# Reshaping a nanobody against an acyl-CoA thioesterase

The surface this nanobody covers is a largely helical patch, bordered by a strand and loops, on an acyl-CoA thioesterase from Flavobacteriales. Every structure and binding change described here is computed, not measured.

Target sequence: MLELKIRLDWSEMDMFQHINNVSYFKFAQANRINILERVGLQKSFAESGVGPTLAHTECDFKKELSFPGNVIIRSTIKEIKNTSFVIQHQFYNDNDELCANAMDVIVVYDYENGKKECIPTEIREELEKL

Starting nanobody: QVQLVESGGGSVQAGGSLRLSCAASGNTVSNLYMGWFRQGPGKEREGVASIFSAFGFIYYTDSVKGRFTISQDNAKNTIYLQMNSLKPEDTAMYFCAGIDYRRATSFKPENMAYWGRGTQVTVSS

Residues are numbered sequentially along each chain, not by an antibody scheme. Each round mutates the current lead, the best design so far.

## Round 1: Ala104Val

Does Ala104Val improve complementarity with the target? No, predicted binding worsens sharply.

In CDR3, Ala104 only grazes the target's Phe45 and Tyr111. With valine, the model finds no reliable placement for the binder, suggesting little room for a branched side chain.

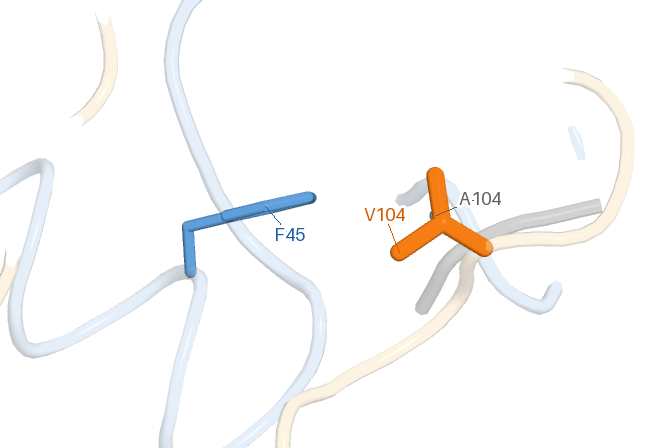
Ala104Val beside target Phe45, with the old side chain gray, the new one orange and the target blue. In every panel, a dashed line is a polar contact in that particular model; the discussion ignores those that don't recur across predictions.

## Round 2: Tyr33Phe and Phe55Ile

In the model, do Tyr33Phe and Phe55Ile tighten or loosen the complex? They loosen it greatly.

The binder's Tyr33 rests against target Phe45, while its Phe55 brushes target Ile33 and Tyr111. The variant has no dependable pose. Either the missing hydroxyl or the swap of a ring for a branched chain could be responsible.

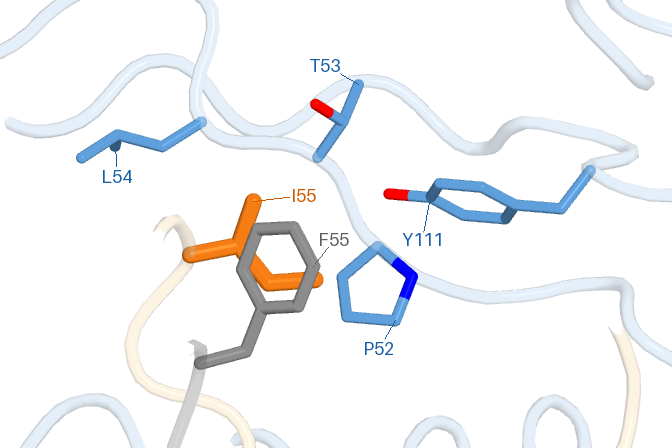
Phe55Ile near target Pro52, Thr53, Leu54 and Tyr111.

## Round 3: Phe57Tyr and Phe107Trp

How does a binder with Phe57Tyr and Phe107Trp compare with the current lead? It is predicted to underperform.

Binder residue 57 still meets target Leu36, Gln42 and Pro52 but loses Phe45. Trp107 preserves the packing and backbone hydrogen bond with target Ala46. A hydroxyl may suit the largely nonpolar patch poorly, though neither mutation is tested alone.

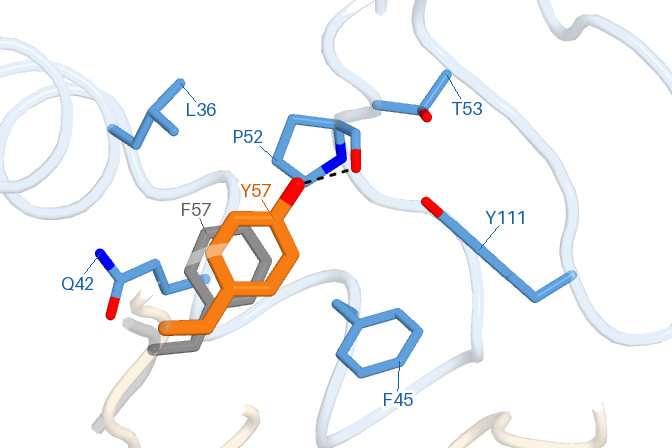
Phe57Tyr among target Leu36, Gln42, Phe45 and Pro52.

## Round 4: Asn111Arg

Does the Asn111Arg variant retain less affinity than the current lead? No, it is predicted to hold more.

The binder's Asn111 has no lasting contact, whereas the longer, positive arginine lies against target Glu112 and forms a salt bridge. Binder Lys108 also gains a bridge to Glu112, while Ser106 leaves target Ser48. Charge pairing probably explains the gain, and Asn111Arg is carried forward.

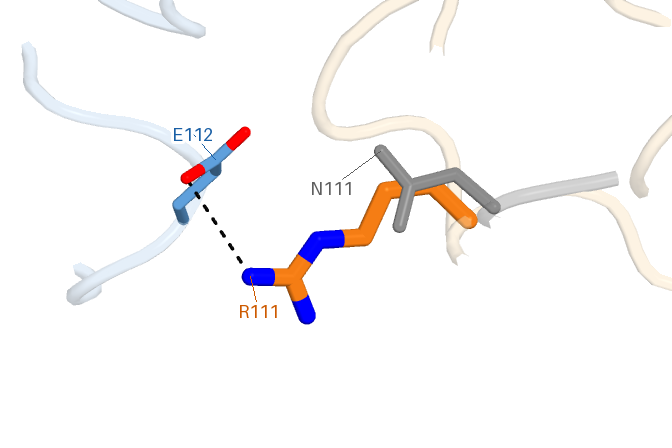
Asn111Arg beside target Glu112.

## Round 5: Phe107Thr

What is the net effect of Phe107Thr? A large loss in predicted binding.

The binder's Phe107 sits against target Ala46, and their backbones share a hydrogen bond. With threonine, no convincing complex emerges. A small polar side chain probably cannot replace the ring's packing.

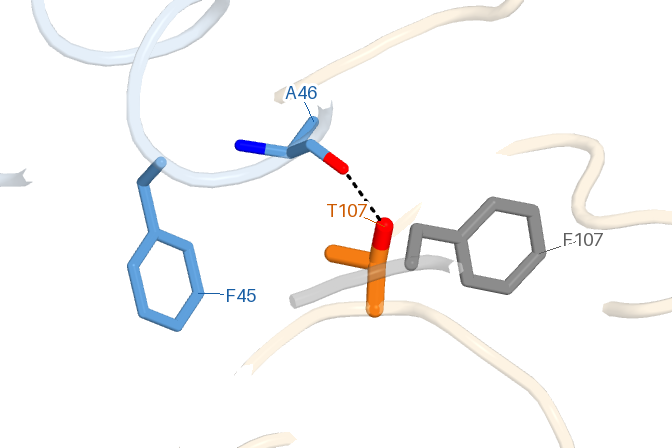
Phe107Thr near target Phe45 and Ala46.

## Round 6: Ile58Val

Does Ile58Val improve the fit at the interface? No, predicted binding is essentially unchanged.

The binder's Ile58 makes a backbone hydrogen bond to target Gln42, which valine only skims. Isoleucine's extra carbon seems to matter little, and the current lead stays.

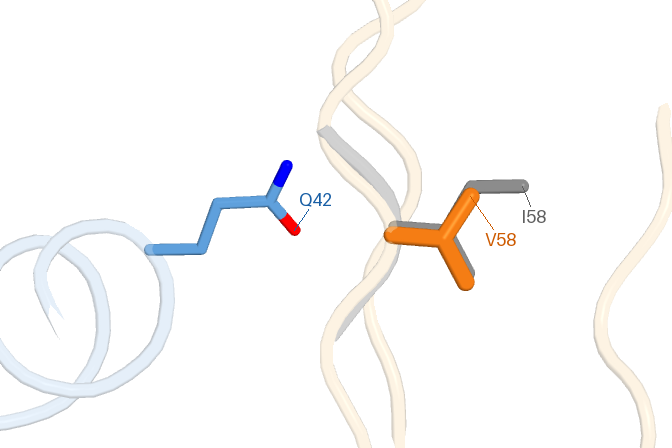
Ile58Val beside target Gln42.

## Round 7: Ala104Thr and Ser106Tyr

Do Ala104Thr and Ser106Tyr tighten or loosen the modelled complex? They loosen it severely.

In the current lead, Ala104 lightly touches target Phe45 and Tyr111, and Ser106 hydrogen-bonds to target Glu112. The variant cannot be placed with confidence. Both mutations add bulk, so either might crowd CDR3.

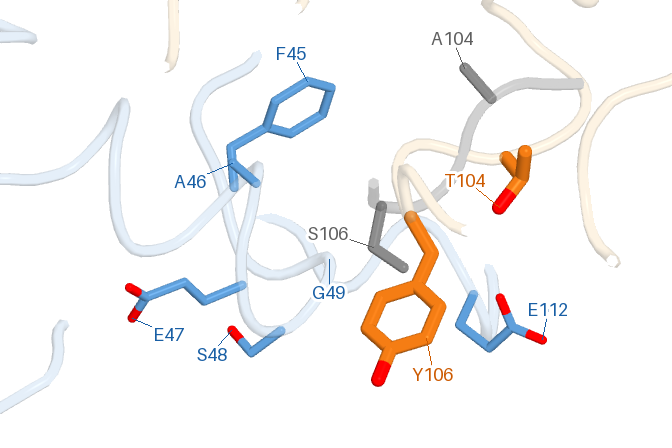
Ser106Tyr and Ala104Thr near target Phe45 through Gly49 and Glu112.

## Round 8: Phe55Glu and Thr105Gly

How does the binder fare with Phe55Glu and Thr105Gly? It is predicted to roughly match the current lead.

Binder Phe55 leans on target Tyr111, and Thr105 on Tyr111 and Glu112; their replacements make only glancing contacts. Binder Phe57 loses target Leu36, and Tyr59 loses target Glu47. Perhaps in compensation, binder Ser106 gains packing with target Ser48 and a backbone hydrogen bond to Glu112. Neither mutation is kept.

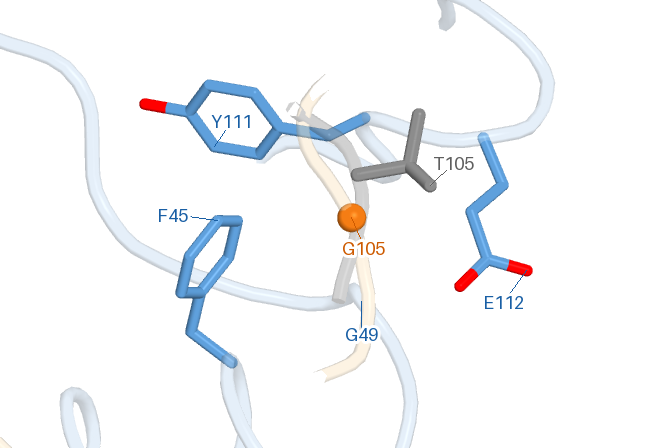
Thr105Gly near target Phe45, Gly49, Tyr111 and Glu112.

## Round 9: Phe107Leu

Does the Phe107Leu variant retain less affinity than the current lead? Yes, far less in the model.

Leucine keeps the packing and backbone hydrogen bond with target Ala46, but binder Lys108 loses its salt bridge to target Glu112. The local contacts do not explain so large a drop; the ring may help position CDR3.

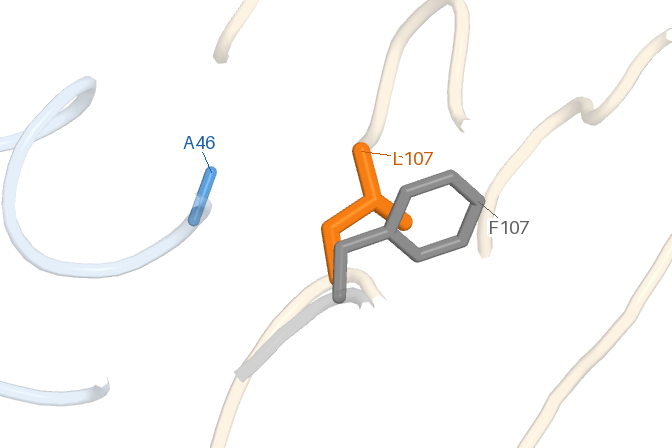
Phe107Leu beside target Ala46.

## Round 10: Tyr59Ala and Lys108Gln

What is the net effect of Tyr59Ala with Lys108Gln? A steep loss in computed binding.

The binder's Tyr59 lies across target Lys43, Ala46 and Glu47, hydrogen-bonding to the last, while its Lys108 pairs with target Glu112. Without the ring and the charge, no trustworthy pose remains. Either loss could be decisive.

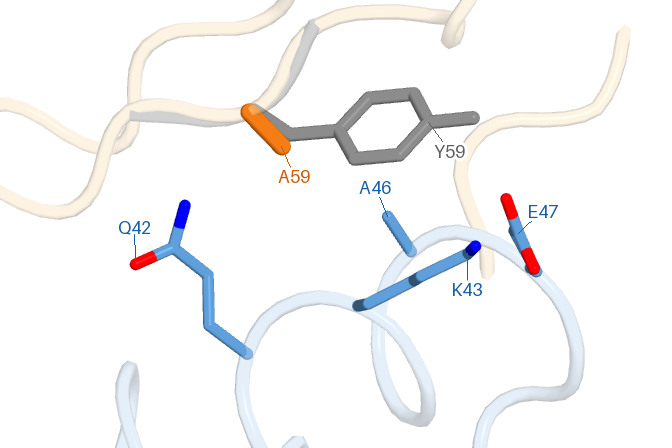
Tyr59Ala, with the variant overlaid on the earlier pose, near target Gln42, Lys43, Ala46 and Glu47.

## Round 11: Phe52Leu and Phe55Gly

Do Phe52Leu and Phe55Gly improve complementarity with the target? Yes, predicted binding improves.

Binder Phe52 contacts target Phe45, and binder Phe55 contacts target Tyr111. Neither replacement touches the target consistently, so the contacts do not explain the gain. Smaller residues may let CDR2 settle more comfortably. Both mutations join Asn111Arg in the current lead, and neither can be credited alone.

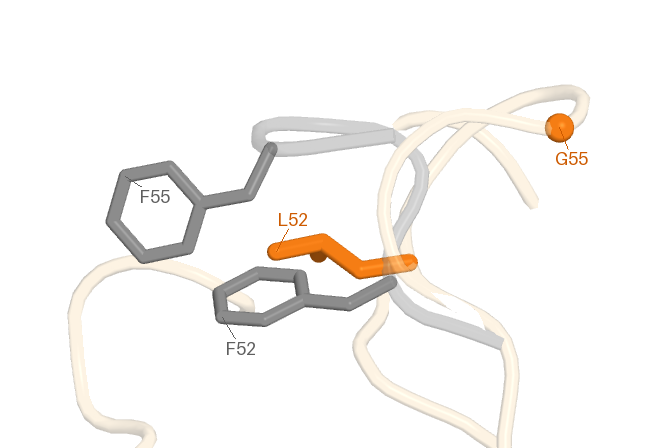
Phe55Gly and Phe52Leu, with the old binder overlaid on the new pose and no target residue near enough to draw.

## Round 12: Thr105Ile

In the model, does Thr105Ile tighten or loosen the complex? It loosens it greatly.

The binder's Thr105 nestles against target Tyr111 and Glu112, but with isoleucine the binding pose becomes uncertain. A larger, wholly nonpolar side chain may fit badly beside the charged glutamate.

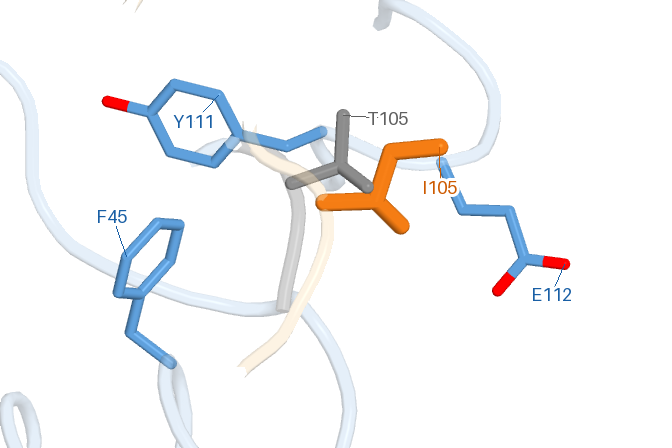
Thr105Ile near target Phe45, Tyr111 and Glu112.

## Round 13: Tyr33Trp

How does the Tyr33Trp variant compare with the current lead? It is predicted to fall far short.

Tyr33, in CDR1, presses against target Phe45, and tryptophan leaves the model without a credible complex. Together with round 2, this hints that tyrosine's size and hydroxyl both matter, although only tryptophan is tested alone.

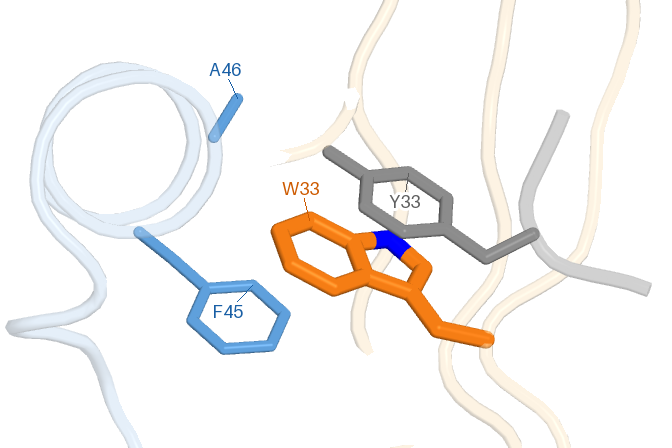
Tyr33Trp beside target Phe45 and Ala46.

## Round 14: Phe57Arg and Tyr59Trp

Does a variant with Phe57Arg and Tyr59Trp retain less affinity than the current lead? Yes, its predicted affinity is much lower.

Binder Phe57 covers target Gln42, Phe45 and Pro52, and binder Tyr59 covers Lys43, Ala46 and Glu47. The variant finds no reliable pose. Arginine brings charge to a largely nonpolar spot, and tryptophan adds bulk while removing a hydroxyl; either could be the cause.

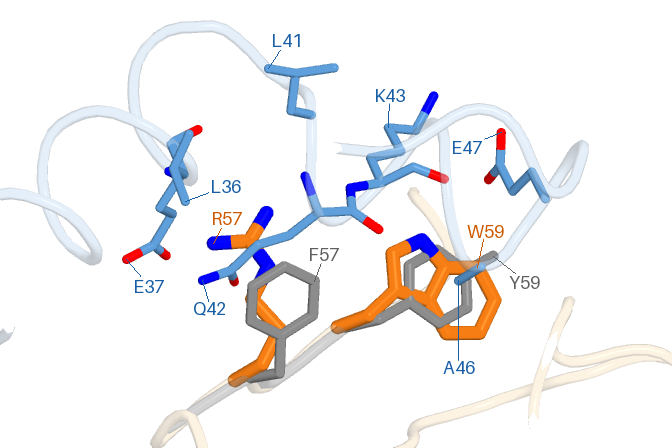
Phe57Arg and Tyr59Trp, with the variant overlaid on the earlier pose, near target Leu36, Gln42, Lys43, Ala46 and Glu47.

## Round 15: Gly56Phe and Ala104Met

What is the net effect of Gly56Phe with Ala104Met? A large loss in predicted binding.

Both binder positions go from faint contact to real packing, Phe56 with target Ile33 and Met104 with target Phe45. At target Glu112, binder Thr105 gains a hydrogen bond, but Ser106 loses its packing and Lys108 its salt bridge. The added bulk may displace more valuable interactions.

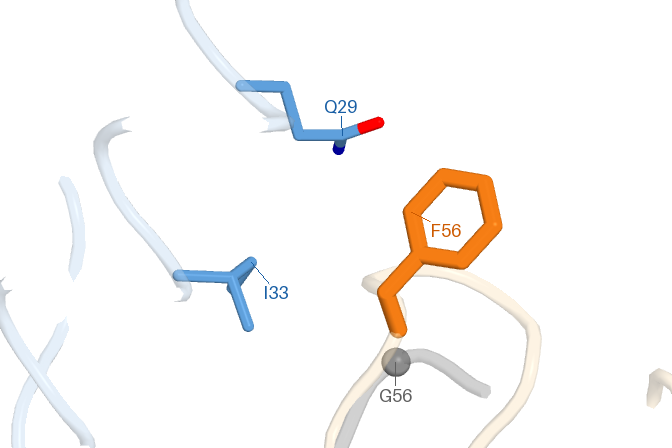
Gly56Phe near target Gln29 and Ile33.

## Round 16: Thr105Gly

Does Thr105Gly on its own improve the fit at the interface? No, predicted binding worsens sharply.

Threonine's packing against target Tyr111 and Glu112 fades to a light touch, and binder Tyr59 loses target Glu47. Binder Ser106 gains contact with target Ser48 and trades its packing against Glu112 for a backbone hydrogen bond. The same mutation is tolerated in round 8, alongside Phe52 and Glu55 in the binder, so its cost may depend on, or be offset by, the residues in CDR2.

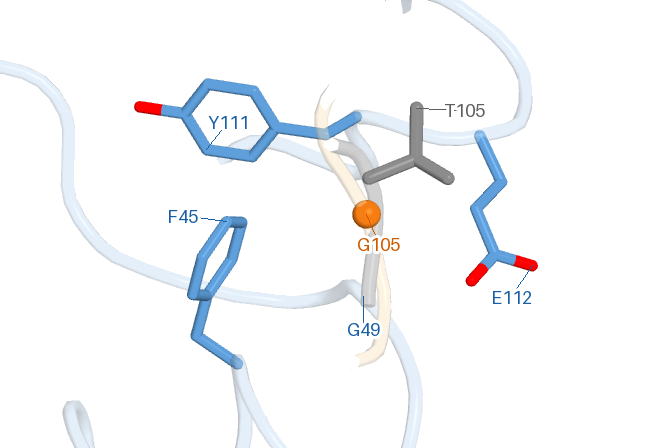
Thr105Gly beside target Phe45, Gly49, Tyr111 and Glu112.

## The resulting design

The best design comes from round 11 and carries Phe52Leu, Phe55Gly and Asn111Arg. It is predicted to bind far better than the starting nanobody, with moderate confidence in the modelled interface.

Final sequence: QVQLVESGGGSVQAGGSLRLSCAASGNTVSNLYMGWFRQGPGKEREGVASILSAGGFIYYTDSVKGRFTISQDNAKNTIYLQMNSLKPEDTAMYFCAGIDYRRATSFKPERMAYWGRGTQVTVSS

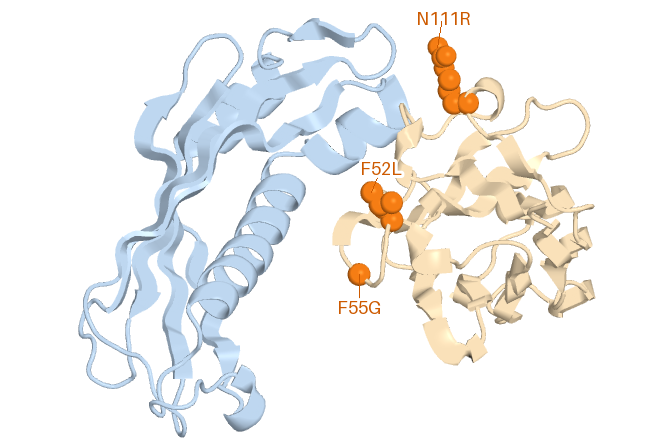
The whole final complex, with the target pale blue, the binder pale orange and the side chains that differ from the start as orange spheres.

## What this target wants

Along the target's helix from Gln42 to Glu47, the predictions favor particular aromatic residues on the binder: Tyr33 and Phe57 against Phe45, Tyr59 across Lys43, Ala46 and Glu47, and Phe107 on Ala46. Backbone hydrogen bonds at binder positions 58 and 107 support them, as does a salt bridge from binder Asp62 to target Lys43.

Around target Glu112, they favor positive charge from binder Lys108 and Arg111, with small polar residues at 105 and 106. They also favor keeping alanine at binder position 104 and pairing leucine at 52 with glycine at 55.

The predictions argue against replacing the binder's rings at 33, 57, 59 and 107, adding bulk at 104 to 106, or trimming Thr105 to glycine in the final design. New packing appears to be a poor trade when it costs a salt bridge to target Glu112.